# Editing a minibinder against carbon monoxide dehydrogenase subunit G

A site that combines an exposed strand with a greasy helical surface poses two chemical problems: backbone polar groups need hydrogen-bond partners, and nonpolar side chains need cover from water. The target, carbon monoxide dehydrogenase subunit G from Candidatus Sysuiplasma superficiale, presented such a site to a 63-residue minibinder. All structures and effects on binding were computed, not measured.

Target sequence: MKFTGEFEVKADAGSVFDFLTDAHRMASLVPDVENMEVTESGDIRMTVRVGLSFIKGRFNLRMRILNRIPKSHAEIQGNGSGSGSSVDFHGYCDISEEQGRSRVKWSADVTIGGLAATMGSRMVQNASEKYIAQLVESFRKAFEK

Starting binder: MSLEEVVREALEETKRVARFLVRSGAKKIEIEYDITDEEVRIKFDVEDAKGEPFIIDLPVPRN

Structure prediction before any mutation:
Amino acid sequence: MKFTGEFEVKADAGSVFDFLTDAHRMASLVPDVENMEVTESGDIRMTVRVGLSFIKGRFNLRMRILNRIPKSHAEIQGNGSGSGSSVDFHGYCDISEEQGRSRVKWSADVTIGGLAATMGSRMVQNASEKYIAQLVESFRKAFEK
Amino acid sequence: MSLEEVVREALEETKRVARFLVRSGAKKIEIEYDITDEEVRIKFDVEDAKGEPFIIDLPVPRN
């Protein structure tokens, strides 16, 4: 499944990039984080209590930020499992700046496995869209005062 | 679709999900049905092979 979007924030590209690449600040936007750590290698491990409309339970996520271009671009790649299901994801953000505002264009590729993959594709798509929209809104609101 | 047809579909879906859970090593499966004018909702309360709890909550719509 592929998801894309864009939004603007009243912040310079450096500030946006620093936020996007700060594991602890980004984790603060995720609902119901039970545990989060950054390993010595820079891998991010999280335990989250996630509820898609049809599956509720704990997920263990492992991810890393890669291909950083300061003020301009970052990627995330990871996988997770729990509650009878699995996920693999790869995403990126492109940041541009104009007159003290930043435009963020983002993309995410998500592959669902296990029990969740046996559900209707429309059900999984809709649940994923809603969850991602909540994350984007939380990110955007972090720059509003 | 009549209520009887929706319940039949719910029972088939229950069998499909339960088989998946058993093959995955589930230690406990509790199943509840909630029947309304619009749907039959199937709730599975599951303990996985490690004893970790999770919930599956599926609608079977009448339309």
């Amino acid at each position: 499944m592929k998801f894309t979007g864009e939004f603007e924030v009243k912040a310079d590209a450096g500030s946006v990039f620093d936020f996007l690449t700060d594991a602890h600040r980004m984790a603060s936007l995720v609902p119901d984080v039970e545990n989060m750590e950054v390993t010595e290698s820079g891998d991010i491990r999280m335990t989250v209590r996630v509820g898609l409309s049809f599956i509720k339970g704990r997920f263990n996520l492992r991810m890393r930020i890669l291909n950083r271009i300061p003020k301009s671009h970052a990627e995330i790649q990871g996988n997770g499992s729990g509650s009878g299901s699995s996920v693999d994801f790869h995403g990126y953000c492109d940041i541009s700046e104009e007159q003290g505002r930043s435009r963020v264009k983002w993309s995410a590729d998500v592959t669902i496995g296990g029990l969740a993959a046996t559900m209707g594709s429309r059900m999984v798509q809709n649940a994923s869209e809603k969850y991602i929209a909540q994350l984007v809104e939380s990110f955007r609101k972090a720059f509003e005062k | 679709m009549s209520l009887e047809e929706v319940v039949r579909e719910a029972l088939e879906e229950t069998k499909r999900v339960a088989r998946f859970l058993v093959r995955s090593g589930a230690k406990k499966i509790e199943i509840e049905y909630d029947i309304t004018d619009e749907e039959v909702r199937i709730k599975f309360d599951v303990e996985d092979a490690k004893g970790e709890p999770f919930i599956i909550d599926l609608p079977v719509p009448r339309n």

The starting binder paired its third strand with the target's backbone and laid its first helix against a target helix. Each trial edited the best design so far, called the working design, and was compared with it. Residues belong to the binder unless marked as the target's.

## Trial 1: F54E

Phe54, on the third strand, packed against Ser83 in a target loop. For binding to the target, F54E was predicted to be strongly detrimental. No reliable pose emerged, perhaps because a charged carboxylate could not replace a ring partly shielded from water.

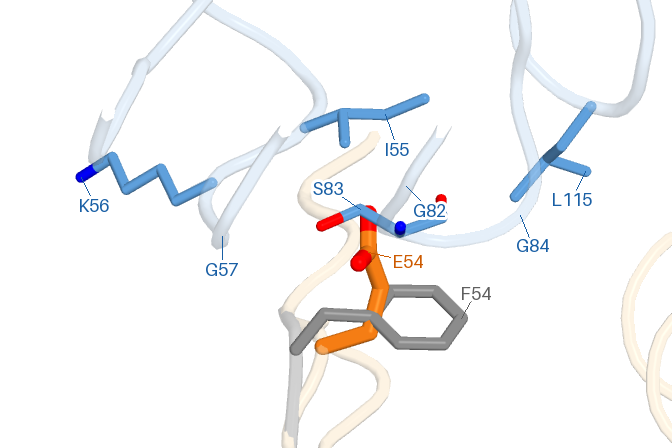
F54E overlaid on the earlier pose near target Ser83, Gly84 and Leu115, with the old side chain gray, the new one orange and target residues blue. These views use one predicted model apiece and draw its polar contacts as dashes; the discussion ignores those that don't recur across predictions.

## Trial 2: R16K, I55Q and L58A

Helical Arg16 hydrogen-bonded to and packed against target Thr118. On the strand, Ile55 paired with the backbone of target Lys56, and Leu58 touched target Met119. The variant reduced predicted binding. Its placement was uncertain, and no single edit could be blamed.

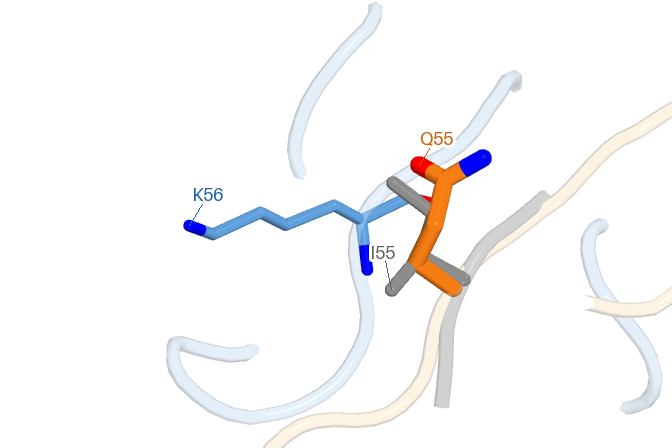
I55Q beside target Lys56.

## Trial 3: F54A, D57Q and L58E

Phe54 contacted target Ser83, Asp57 paired with the backbone of target Phe54, and Leu58 lay against target Met119. In the modelled complex, this combination was sharply affinity-reducing. No dependable pose remained; removing two hydrophobic side chains together may have left the strand poorly anchored.

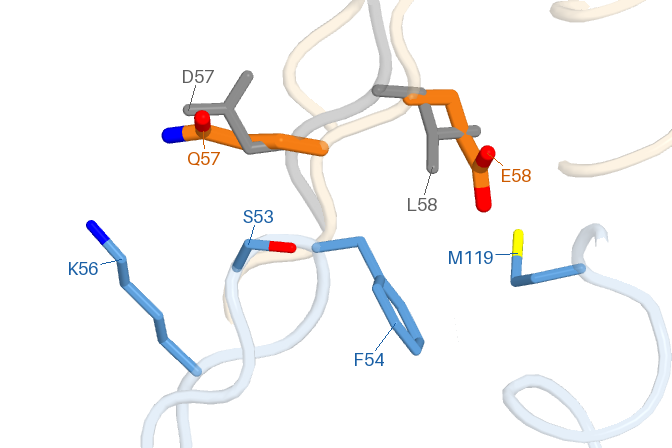
L58E and D57Q overlaid on the earlier pose near target Phe54, Lys56 and Met119.

## Trial 4: F20N

Phe20, on the first helix, covered target Gly114 and Leu115. F20N was predicted to be neutral and was not kept. Asn20 touched and hydrogen-bonded to target Thr118, while Arg16 lost its bond there. Leu21 and Phe54 now reached target Leu115, and Val17 reached target Met119, plausibly compensating for the missing ring.

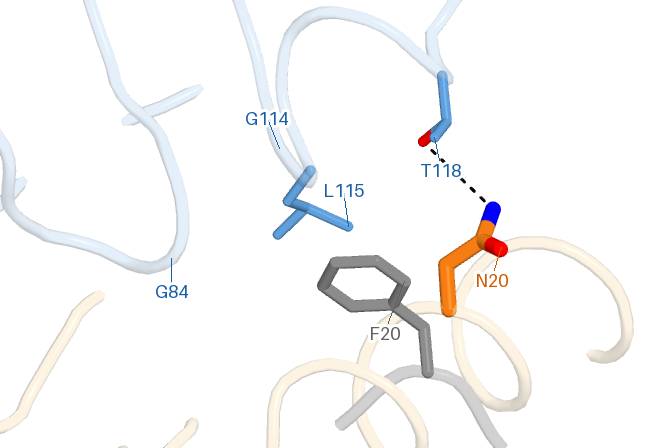
F20N near target Gly114, Leu115 and Thr118.

## Trial 5: R16F and D57A

Arg16 engaged target Thr118, and Asp57 bonded through its backbone to target Phe54. Relative to the working design, the pair weakened computed binding. The complex could not be placed with confidence. Phenylalanine cannot make arginine's side-chain hydrogen bond, although either edit might have been responsible.

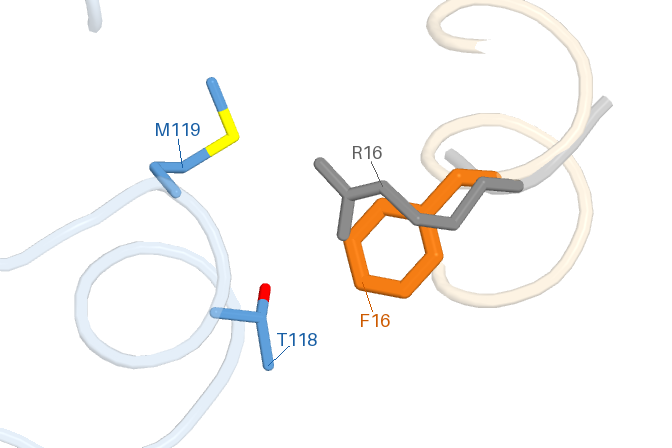
R16F near target Thr118 and Met119.

## Trial 6: I55A

Ile55 formed a backbone hydrogen bond with target Lys56. I55A was affinity-neutral in the prediction and was not adopted. Ala55 kept the bond, suggesting that this position contributed mainly through its backbone.

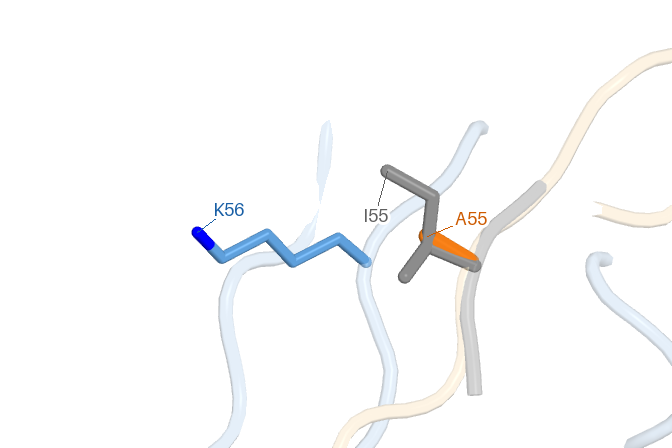
I55A beside target Lys56.

## Trial 7: F20E

Phe20 rested on target Gly114 and Leu115. For modelled binding, F20E was neutral, and the working design stood. Glu20 touched target Thr118, while Leu21 and Phe54 again picked up target Leu115. Neighbors apparently could cover this leucine, making the ring at position 20 dispensable.

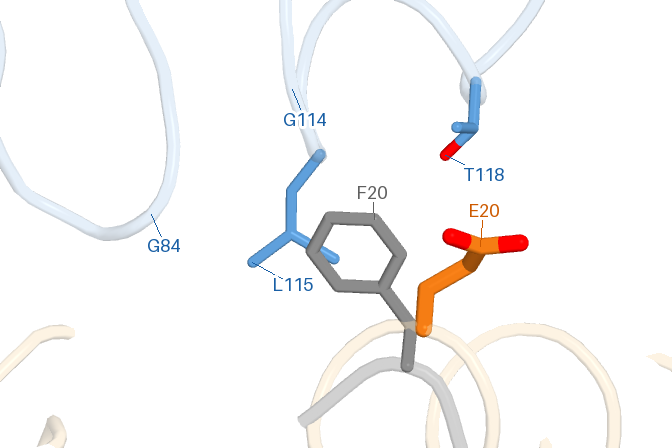
F20E near target Gly114, Leu115 and Thr118.

## Trial 8: D57F

Asp57 contacted target Phe54 only through a backbone hydrogen bond. D57F improved predicted binding and was carried forward. Phe57 preserved that bond and packed against target Phe54 and Lys56, while Ile56 gained contact with target Ile55. The ring probably reinforced strand pairing by covering both an aromatic neighbor and the hydrocarbon portion of a lysine.

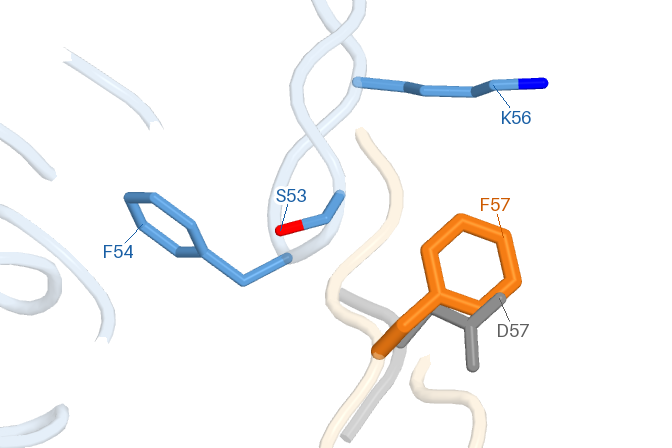
D57F near target Ser53, Phe54 and Lys56.

## Trial 9: F54S

Phe54 still packed against target Ser83. F54S was computed to be a strongly affinity-reducing edit, and no credible pose was found. Since a small, uncharged replacement fared as poorly as glutamate, loss of the ring's nonpolar bulk was a likelier cause than charge alone.

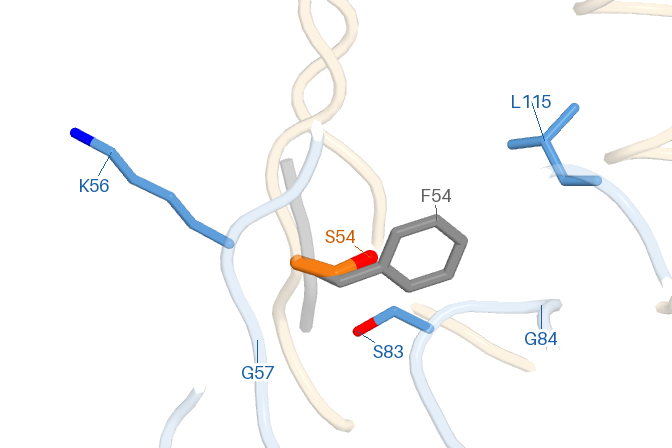
F54S near target Ser83, Gly84 and Leu115.

## Trial 10: R8D, F20A and I56L

Helical Arg8 had no persistent target contact. Phe20 now touched target Gly114, Leu115 and Thr118, and Ile56 touched target Ile55 and Leu115. Together the edits were predicted to be beneficial, and all entered the working design.

Asp8 remained out of contact, and Ala20 only grazed target Leu115, which Leu21 and Phe54 took up. Leu56 kept target Ile55 and reached target Met119, while Arg16 lost its hydrogen bond. The hydrophobic surfaces may have fitted together better, but no edit's share was isolated.

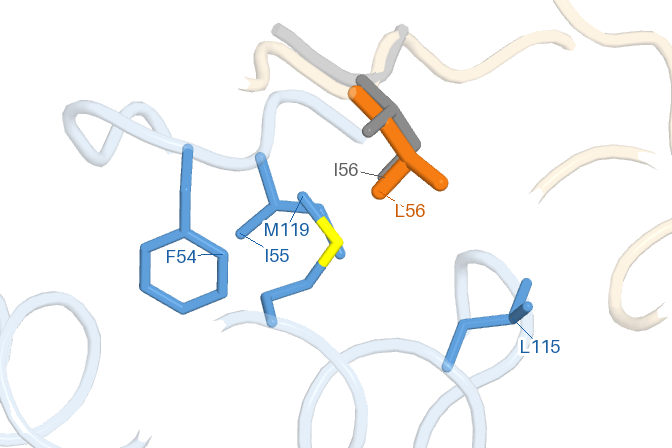
I56L among target Phe54, Ile55, Leu115 and Met119.

## Trial 11: V17I, A20F and F57E

Val17 had no steady contact, Ala20 brushed target Leu115, and Phe57 covered target Phe54 and Lys56. This variant greatly reduced modelled binding.

Ile17 reached target Met119, Phe20 regained its former contacts, and Leu56 added target Phe54 and Leu115. However, Glu57 retained only the backbone bond, Leu21 left target Leu115, and Pro59 left target Met123. The new packing seemingly could not offset these losses, though the edits' effects were confounded.

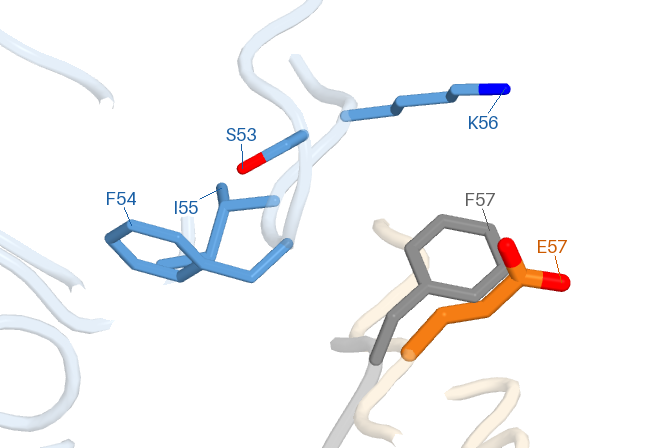
F57E near target Phe54, Ile55 and Lys56.

## Trial 12: F57V

Phe57 lay across target Phe54 and Lys56. The prediction classed F57V as affinity-reducing. Val57 maintained the backbone bond but packed against neither side chain. Valine is hydrophobic and well suited to strands, so it probably lacked the ring's reach and broad face.

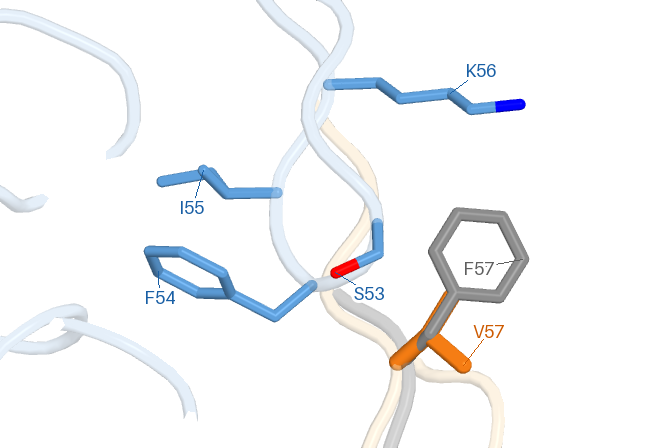
F57V near target Phe54, Ile55 and Lys56.

## Trial 13: R41F, E52D and F54W

Arg41, on the second strand, skimmed target Ser53. Glu52 formed a salt bridge with target Arg58, and Phe54 contacted target Ser83 and Leu115. For predicted binding, the combination was severely detrimental, and no trustworthy pose resulted. Aspartate might have been too short for the bridge, or tryptophan too large for the space, but neither was tested alone.

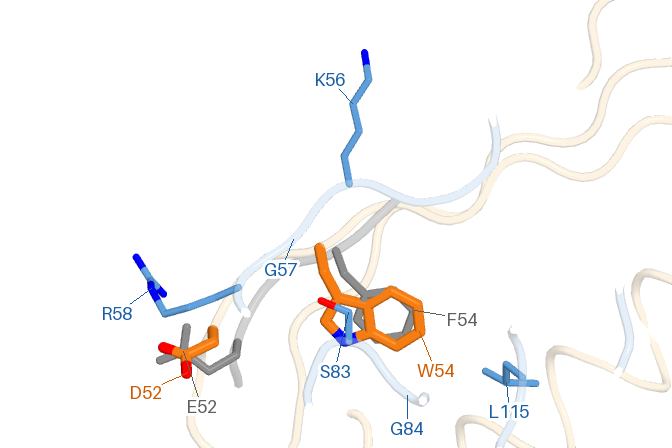
F54W and E52D near target Arg58, Ser83 and Leu115.

## Trial 14: F57Y

Phe57 supplied both backbone pairing and packing against target Phe54 and Lys56. F57Y did essentially nothing to computed binding, and phenylalanine was retained. Tyr57 made the same contacts, consistent with the shared ring mattering and the hydroxyl adding little.

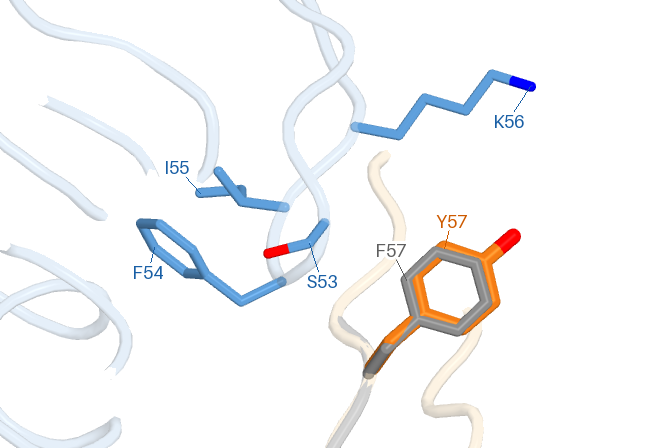
F57Y near target Phe54, Ile55 and Lys56.

## Trial 15: L21I and L58S

Leu21 packed against target Leu115, and Leu58 against target Met119. The pair was affinity-enhancing in the modelled complex, and both edits were kept.

Ile21 held its contact, whereas Ser58 scarcely reached target Met119. Val17 gained that methionine, and Ser24 and Leu56 gained target Leu115. A smaller residue at 58 or a reshaped one at 21 may have let the helix settle closer. Earlier variants shrinking Leu58 or charging it had fared poorly alongside other edits, so no general preference was established there.

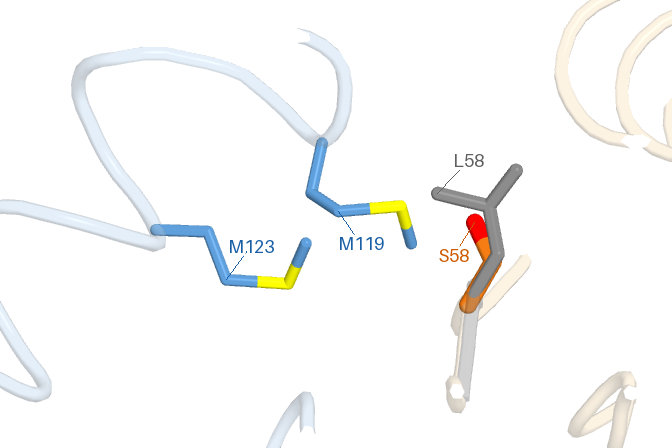
L58S near target Met119 and Met123.

## Trial 16: V17I and K50N

Val17 now touched target Met119, while Lys50, in a loop, made no lasting contact. The edits were expected to be neutral for binding and were set aside. Ile17 touched the same methionine and Asn50 remained unengaged, suggesting that the extra carbon at 17 found little more to cover.

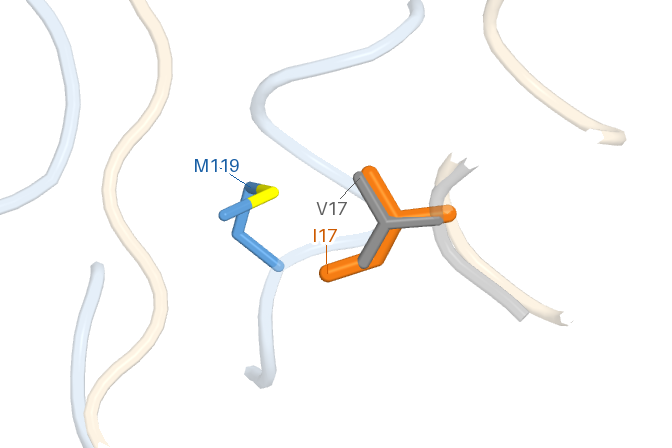
V17I beside target Met119.

## Trial 17: Y33I and I55E

Tyr33, on the first strand, had no consistent target contact, and Ile55 paired with the backbone of target Lys56. Relative to the working design, the variant lowered predicted binding. Ile33 stayed out of contact and Glu55 kept the backbone bond, so the contacts did not explain the decline.

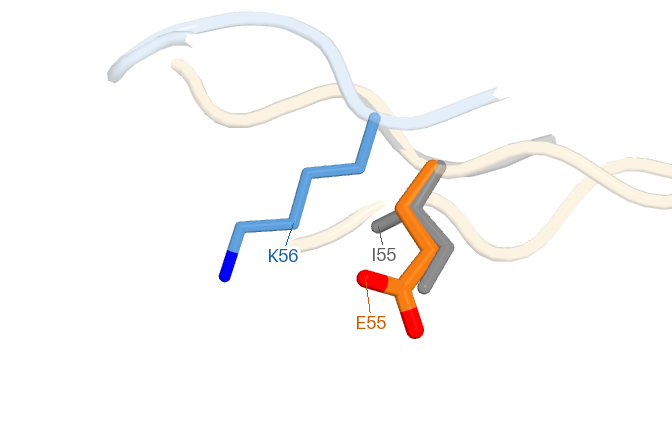
I55E beside target Lys56.

## The final design

The best design came from trial 15 and carried R8D, F20A, L21I, I56L, D57F and L58S. It was predicted to bind far better than the starting binder, with a confidently modelled interface in which Arg16 hydrogen-bonded to the backbone of target Thr118.

Final binder: MSLEEVVDEALEETKRVARAIVRSGAKKIEIEYDITDEEVRIKFDVEDAKGEPFILFSPVPRN

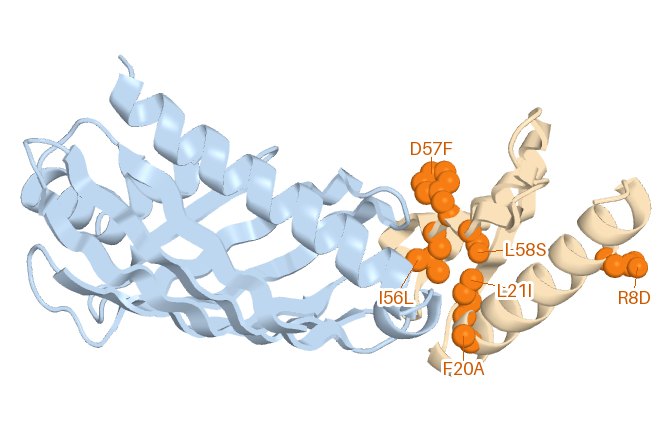
The final complex, with the target pale blue, the binder pale orange and side chains differing from the start as orange spheres.

## What the target wants from a binder

The predictions favored a strand paired, through positions 55 and 57, with the backbone of target Lys56 and Phe54, supported by two aromatic side chains. Position 54 was best left as phenylalanine against target Ser83 and Leu115. Position 57 favored phenylalanine or tyrosine over target Phe54 and Lys56, while position 55 tolerated alanine.

The favored design covered target Leu115 and Met119 with the aliphatic residues Val17, Ile21 and Leu56, assisted by Ser24, and placed Pro59 against target Met123. It accommodated small residues at 20 and 58. The Glu52 salt bridge to target Arg58 and the Arg16 hydrogen bond were also retained, although neither position was edited alone.

The predictions argued most clearly against small or charged replacements at 54, and against valine or aspartate in place of a ring at 57.